The binder covers a surface made largely of loops, edged by helical residues, on a bacterial ATP-grasp domain-containing protein. This surface mixes charged, polar and aromatic side chains. The binder is a 69-residue minibinder with two helices joined by a loop. Every complex described here is a computed model, and every outcome is a prediction drawn from such models, not a measurement.

Target sequence: MLRPGEDLLQVEERLWLLSAPTGQGTYDFAFDRFFACRRPYVLPESMEVVARVGVWNDYAERYRELAEAGIRLVHTPEQHLQATELPHWYPKLTDLTPRSVWFDERPDAETVERLLGWPVFVKGERQTSRHRKSLSIIEGPEQFRQAMAAYAKDPILHWQRVVCRELRPLRRVEEGAPDRIPSSFEFRTFWWKGQLVGWGPYWWQGTPYTLTPEAQREALGLGREVARRLDVPFLVVDVAQEVSGRWIVIECNDGQESGYAGISPFALWRAILDVERGTGAA

Starting binder sequence: MTIEERIERLKKILAMLEARLEKLEAQLAEAEANGDPFSRLNYLDEEIDKTNEKISATKSIIKDYKAML

Predicted structure:
């Protein structure tokens, strides 16, 4: 929520939406309707930019092109991969997240059974939402083969490496619709230069749930530790509670590509601006 | 732009997003009834999710602007 005396323009000074190079609209509510980015664009001085344009398959190329125009994306290509792709962040978080393996090419069922056994959780390396139970919670080799055939034809998953993870017993909020994974007791946490700038229930559209003050310290403490280890400017950490009460890391994401999980965009960007003002005041 | 003008533009955008959601939901229901491939269902699921997030954000921003009047 904006404070009295603030307006969207003060928040937007730190926001730059680059829809023209990709042909895609912004991920946010409709910033592309307020701003038009067309080539050529030249800035009088270098500018740090958060790009809210969705997934970029060619981030490294876009990063270089924009830098030549005086636009420095908040994440270098290496920081983007560290924040977004499980094979890049997993090695730093092995003690905090389910045991995971990944494959350059879709594996056969026998390989997965040997490495992890059944059941397993299966996803694309950048997939963080909209999992169908029949394709992600895999009970045996026949189901696995069906899932791999479906992944190979999926317009988004076919180019991603396949990740298989140990299936953990998560505390549930809601069973979900048929062929949907159950809603876990899971929260999305947002970190800007190591500082908490927002958090909310990952399953924000379903049955409401929240954290007690004690659970909040544990959940956010885990997110803060991940933010410290990964050390990228704009990080999203999804954490969930197991039935035992233990908190684990489910996923990391680049804040440039992440949804708001039902929190106010203005509240998030205001918190980011507060962190920036604390470094530039006076 | 004035705050009132920003609110009015956001209301038009919200109406567009709500119409898109309705169309996407109808397409998903038809695709499920027809037994369409997973790739089609997954695409529609993702577009619905993105559209819902934009709707939620737009409503929140309208509320925040109205509080400034």
């Amino acid at each position: 929520m904006l404070r009295p005396g603030e307006d969207l323009l003060q928040v937007e000074e730190r926001l730059w939406l680059l829809s023209a190079p990709t042909g895609q609209g912004t991920y946010d509510f409709a910033f592309d309707r307020f701003f038009a980015c067309r080539r050529p664009y030249v800035l009088p001085e270098s500018m740090e930019v958060v790009a809210r344009v969705g997934v970029w398959n060619d981030y490294a190329e876009r990063y270089r092109e924009l830098a030549e125009a005086g636009i420095r994306l908040v994440h270098t290509p290496e920081q983007h991969l560290q924040a977004t792709e499980l094979p890049h962040w997993y090695p730093k978080l092995t003690d905090l997240t389910p045991r995971s393996v990944w494959f350059d090419e879709r594996p056969d069922a026998e390989t997965v059974e040997r490495l992890l056994g059944w059941p397993v959780f299966v996803k694309g390396e950048r997939q963080t939402s909209r999992h169908r139970k029949s394709l992600s919670i895999i009970e045996g080799p026949e189901q696995f083969r069906q899932a791999m055939a479906a992944y190979a034809k999926d317009p988004i998953l076919h180019w991603q490496r396949v990740v298989c993870r140990e299936l953990r017993p998560l505390r549930r909020v809601e069973e979900g619709a048929p062929d949907r994974i159950p809603s876990s007791f899971e929260f999305r946490t947002f970190w800007w230069k190591g500082q908490l700038v927002g958090w909310g229930p990952y399953w924000w559209q379903g049955t409401p749930y929240t954290l007690t003050p004690e659970a909040q310290r544990e959940a956010l403490g885990l997110g803060r530790e991940v933010a410290r280890r990964l050390d990228v400017p704009f990080l999203v950490v999804d954490v969930a509670q197991e039935v035992s009460g233990r908190w684990i890391v489910i996923e990391c994401n680049d804040g440039q590509e992440s949804g708001y999980a039902g929190i106010s965009p203005f509240a998030l960007w205001r918190a980011i601006l507060d962190v920036e003002r604390g470094t530039g005041a006076a | 732009m004035t705050i009132e003008e920003r609110i009015e533009r956001l209301k038009k955008i919200l109406a567009m997003l709500e119409a898109r959601l309705e169309k996407l939901e109808a397409q998903l229901a038809e695709a499920e009834a027809n037994g369409d491939p997973f790739s089609r269902l997954n695409y529609l699921d993702e577009e619905i999710d993105k559209t819902n997030e934009k709707i939620s954000a737009t409503k929140s921003i309208i509320k925040d602007y109205k509080a400034m009047l």

Each mutant is made from the running best and compared with it, beginning with the starting design.

## E32K

What happens when E32K reverses a charge in the binder's first helix? The mutant ranks worse and is set aside. E32 only grazes the target's R132, and with lysine there the binder cannot be placed reliably. Repulsion between lysine and arginine is a plausible cause.

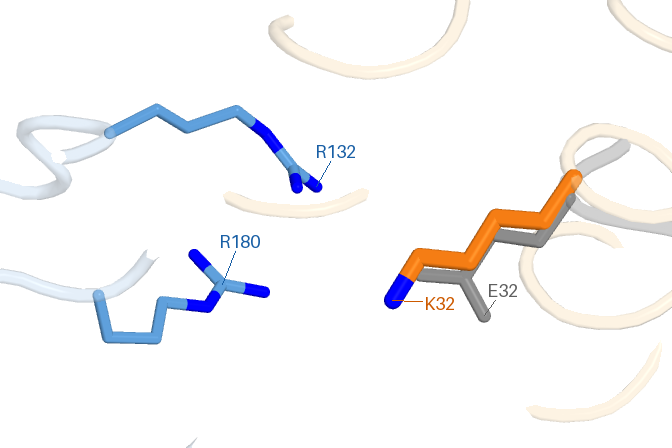
E32K, laid onto the earlier design's pose, with the old side chain in gray, the new one in orange and target residues R132 and R180 in blue. Dashes in these pictures mark polar contacts in a single prediction; the text follows the consensus of the predictions, so the two can differ.

## D49Q

Does it matter if D49Q removes a negative charge from the second helix? The substitution is predicted to be harmless, but brings no gain and is not kept. Aspartate rests against the target's R130, whereas glutamine hydrogen-bonds to neighboring S129, so one contact may make up for the other.

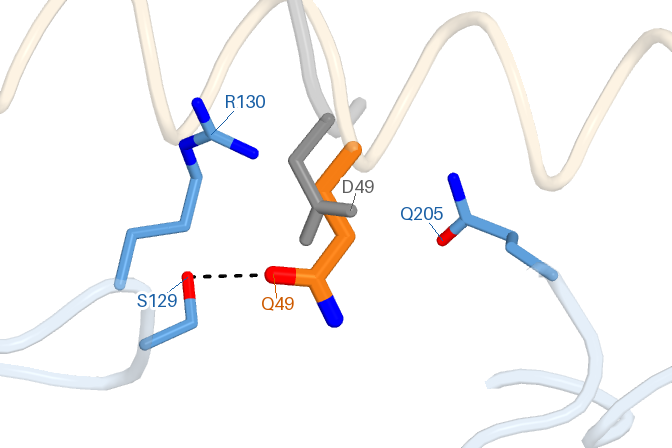
D49Q with target residues S129, R130 and Q205.

## E53D

What if E53D shortens an acid in the second helix by one carbon? This mutant ranks better and becomes the running best. Both acids touch the target's G259 and hydrogen-bond to the backbone of Y260, but aspartate also bonds to the backbone of A261. The shorter side chain seems to fit this loop more closely.

The pose shifts too: binder S39 gains a backbone hydrogen bond to target D154 and contact with I156, while binder N42 loses its bond to D154.

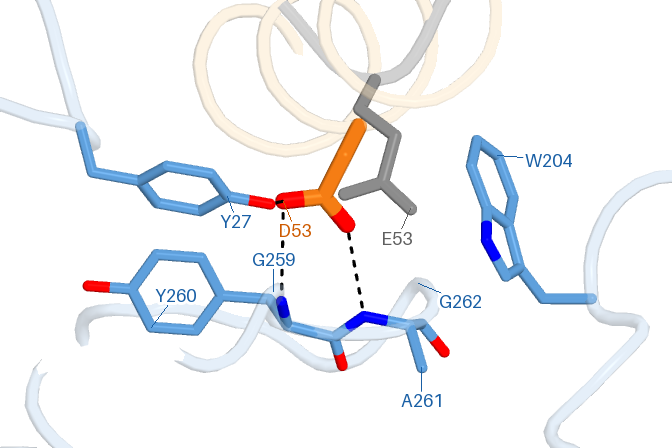
E53D with target residues W204, G259, Y260 and A261.

## R6N

How does the design fare when R6N puts a small, neutral side chain early in the first helix? The predicted effect is negative, so arginine stays. R6 has no consistent target partner in the running best, and asparagine merely brushes the target's D28. These contacts do not explain the decline.

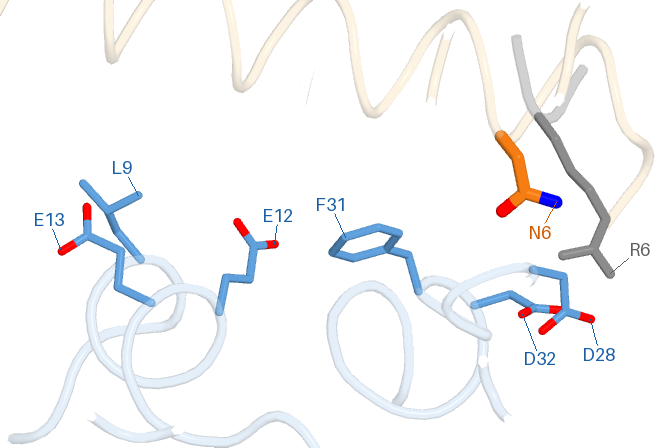
R6N with target residues L9, E12, E13 and D28.

## L10N

What comes of L10N, which makes a hydrophobic position in the first helix polar? The mutant is predicted to bind more tightly, and N10 is carried forward alongside D53. Leucine lies against the target's F29, while asparagine makes no lasting contact. Why giving up this contact should help is unclear.

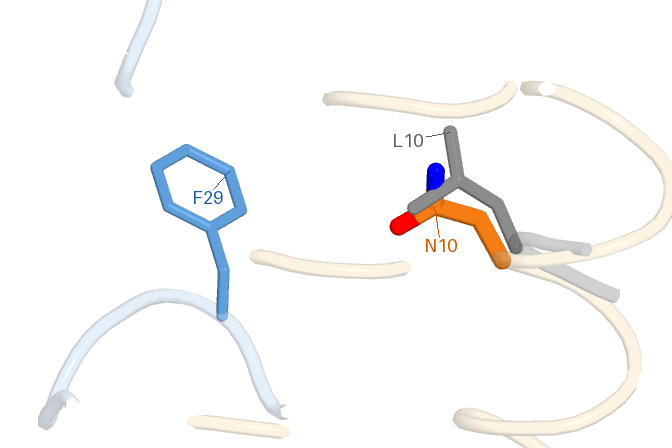
L10N with target residue F29.

## A57L and D64S

How does the second helix respond when A57L enlarges one side chain and D64S trims another? The mutant ranks far worse and is dropped. In the running best, A57 sits against the target's Y260, while D64 hydrogen-bonds to target S264 and touches F266. The mutant has no dependable binding arrangement. Crowding at 57, loss of the aspartate's contacts, or both could be responsible.

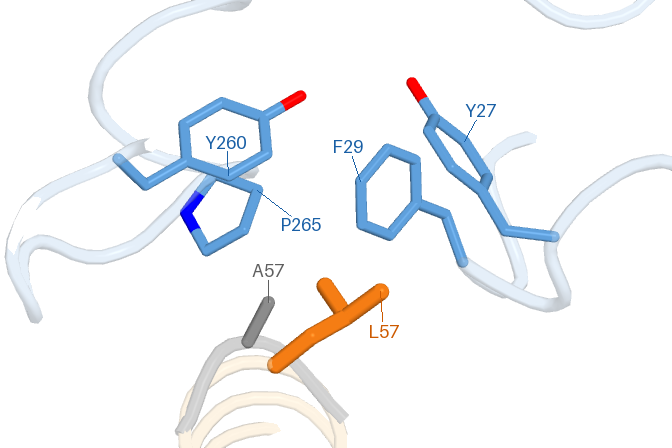
A57L with target residues Y27, F29, Y260 and P265.

## N52L and A57F

What if N52L and A57F add hydrophobic surface to the second helix? The pair is predicted to be very harmful, and neither is kept. Beforehand, N52 lies against the target's W204 and Q205, and A57 against its Y260. Afterward, the binder's placement is uncertain. A phenyl ring may be too large for the space alanine occupies, though its effect cannot be separated from the leucine's.

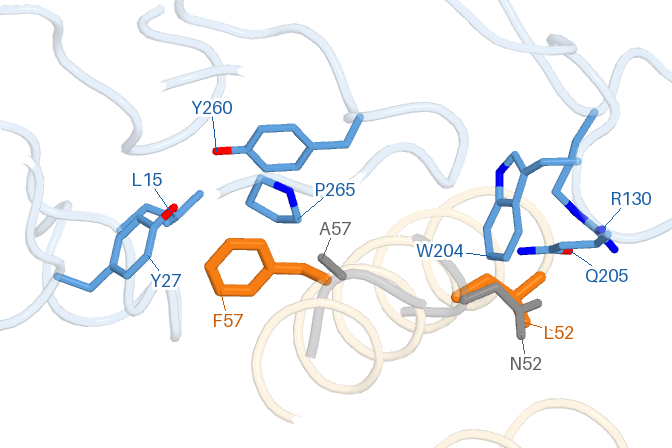
N52L and A57F with target residues W204, Q205, Y260 and P265.

## D45R and A57R

What do two arginines, D45R and A57R, do on the same helix? Predicted binding is far weaker, and the running best stands. D45 forms salt bridges with the target's R132 and R180 and touches R130, so an arginine here would face like charges. The other would have to fit where A57 meets target Y260. Either could explain why the model finds no convincing fit.

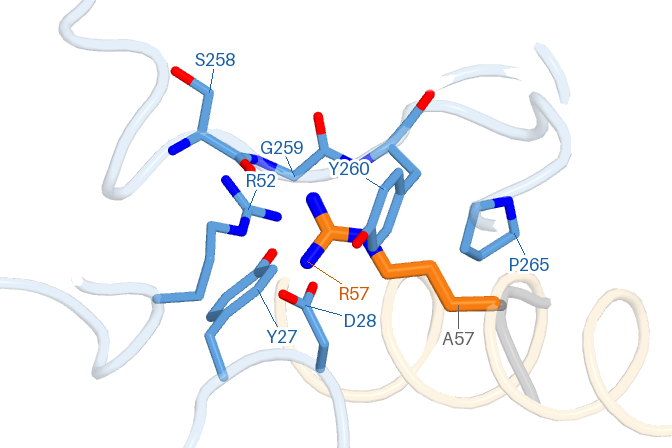
A57R, laid onto the earlier design's pose, with target residues Y27, G259, Y260 and P265.

## A57M

How does A57M fare alone, with its flexible, unbranched side chain? It ranks far worse, so alanine remains. Alanine nestles against the target's Y260, but with methionine the complex is no longer modelled with confidence. This mutant isolates position 57 and suggests that the helix lies too close to the target for a large side chain, which also fits the leucine, phenylalanine and arginine results.

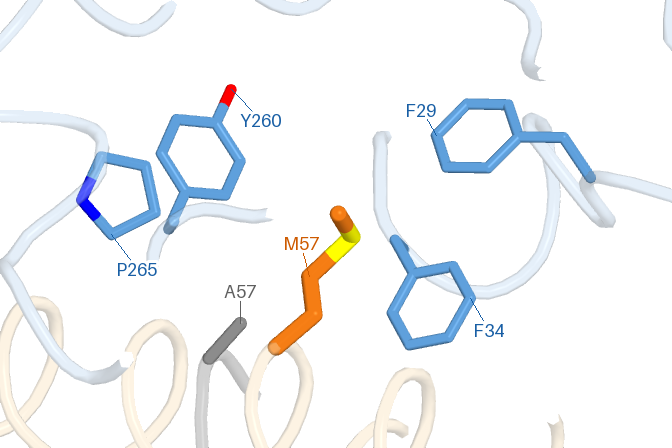
A57M with target residues F29, F34, Y260 and P265.

## S56A

What changes when S56A removes the hydroxyl next door? The ranking is about the same, and the running best keeps serine. Both side chains lean on the target's W204, so the hydroxyl appears to add little against this aromatic ring.

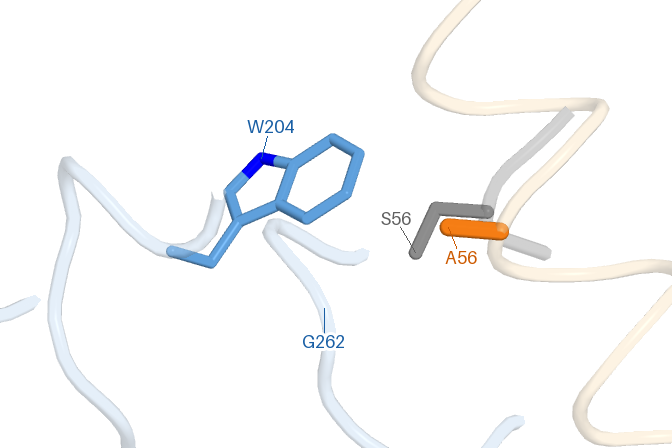
S56A with target residues W204 and G262.

## R6K and S56N

What follows from pairing R6K in the first helix with S56N in the second? The predicted effect is strongly negative, and both are discarded. In the current running best, R6 touches the target's L9 and forms salt bridges with E12 and E13. Lysine holds none of these, despite its similar charge. N56 still meets target W204, but binder N52 loses its contact with that ring. The cost could come from either site.

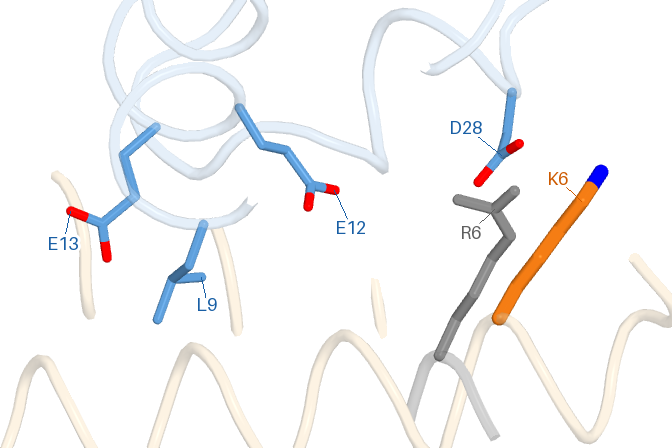
R6K with target residues L9, E12, E13 and D28.

## S39R

What does S39R do near the start of the second helix? The mutant is predicted to bind more weakly and is not retained. Serine fits against the target's D154 and P155, while arginine keeps only P155. The binder shifts, and its D49 gains a hydrogen bond to target S129. However, its R6 loses the salt bridges to E12 and E13, and its Y65 loses a hydrogen bond to E12. Making room for arginine may thus disturb distant contacts.

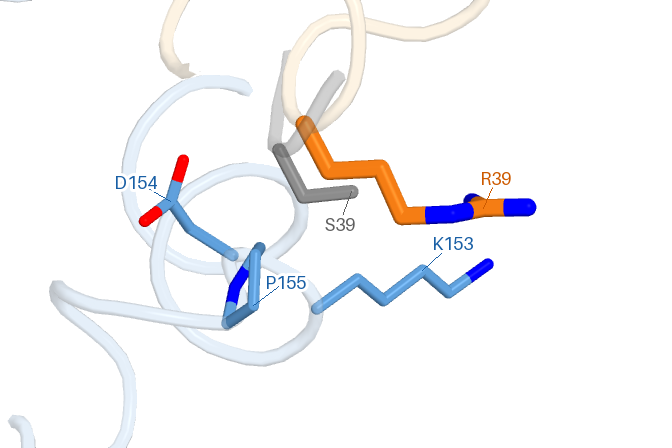
S39R with target residues K153, D154 and P155.

## M16Y and N42D

How does a ring in the first helix, M16Y, combine with an acid in the second, N42D? The pair is predicted to be helpful, and both join the running best. Position 16 has no persistent target contact before or after. N42 hydrogen-bonds to target D154 in the preceding design's model, whereas D42 lightly touches target Q127, T128 and R130.

Nearby, binder P37 takes over contact with target P155 from S39, binder F38 gains a backbone hydrogen bond to D154, and binder E46 meets T128. An extra acid may suit this arginine-rich region, but neither substitution is tested alone.

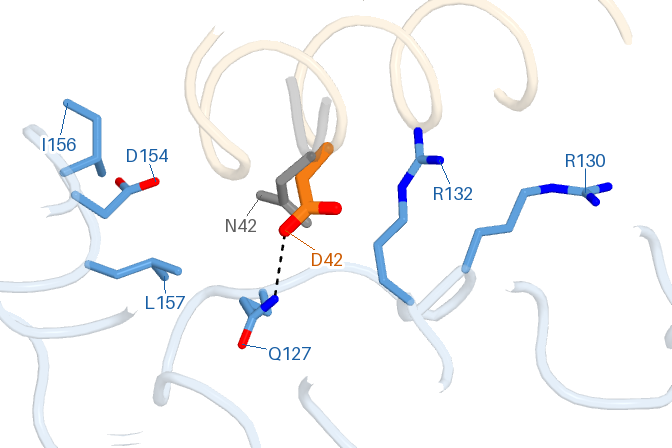
N42D with target residues Q127, R130, R132 and D154.

## E46D

What happens when E46D shortens another acid in the second helix? The predicted effect is neutral, so glutamate stays. Contact with the target's T128 becomes faint, while binder F38 gains contact with target R132, perhaps offsetting the loss.

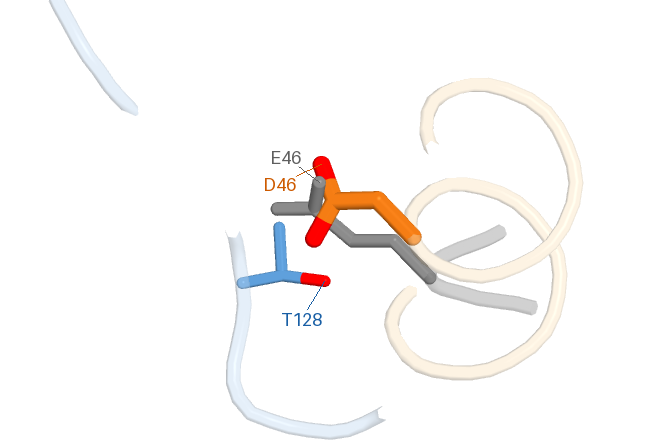
E46D with target residue T128.

## P37Y

What if P37Y places an aromatic ring in the binder's connecting loop? The mutant ranks about level with the running best and is not adopted. Proline touches the target's P155, and tyrosine reaches D154 as well. The pose shifts and binder D42 settles against target Q127, yet the added contacts bring no clear predicted benefit.

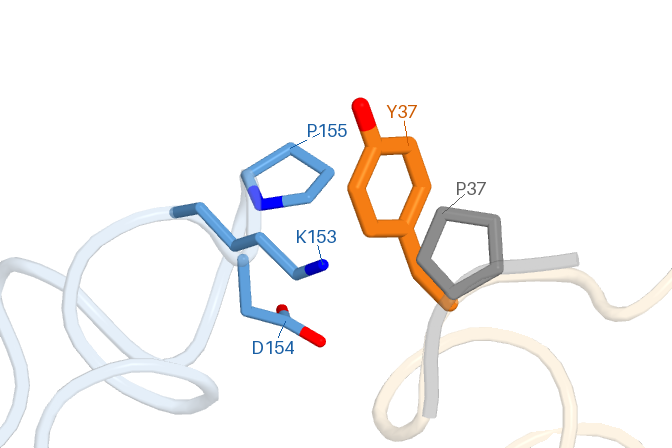
P37Y with target residues K153, D154 and P155.

## What this target wants from a binder

The best design overall carries L10N, M16Y, N42D and E53D. It ranks far better than the start, and its interface is predicted with confidence.

Its sequence: MTIEERIERNKKILAYLEARLEKLEAQLAEAEANGDPFSRLDYLDEEIDKTNDKISATKSIIKDYKAML

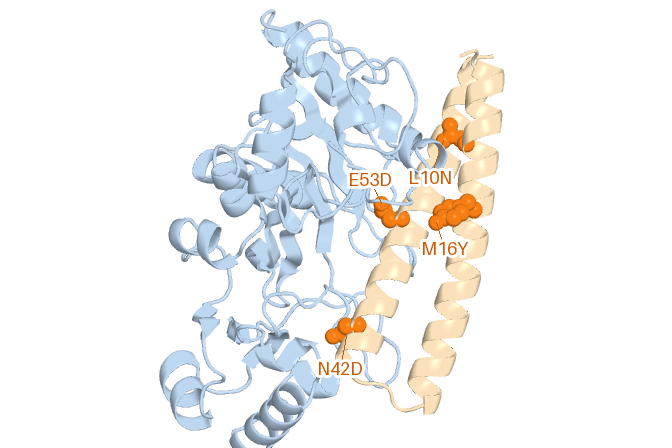
The whole final complex, with the target in pale blue, the binder in pale orange and the side chains that differ from the start as orange spheres.

The predictions favor a binder whose second helix carries most of the interface and whose acids face the target's arginines. Binder D45 pairs with R132 and R180, D49 with R130, and E32, from the first helix, with R132. Glutamine is tolerated at 49, and aspartate at 42 is favored together with tyrosine at 16. Near the binder's loop, F38 supplies a hydrophobic ring to target L135 and A150, while the small S39 hydrogen-bonds to target D154.

In the middle of the second helix, the predictions favor short side chains: aspartate at 53 for the backbone of target Y260 and A261, serine or alanine at 56 against W204, and especially alanine at 57 against Y260 and P265. Farther along, binder S60 and D64 hydrogen-bond to target S264, while I61, Y65 and M68 gather around target F266, although no mutant tests these positions individually. In the first helix, arginine at 6 and asparagine at 10 are preferred, even though neither is among the final interface contacts.

The changes to avoid, by these predictions, are bulk at 57, arginine at 39, replacement of R6, and positive charge facing the target's arginines.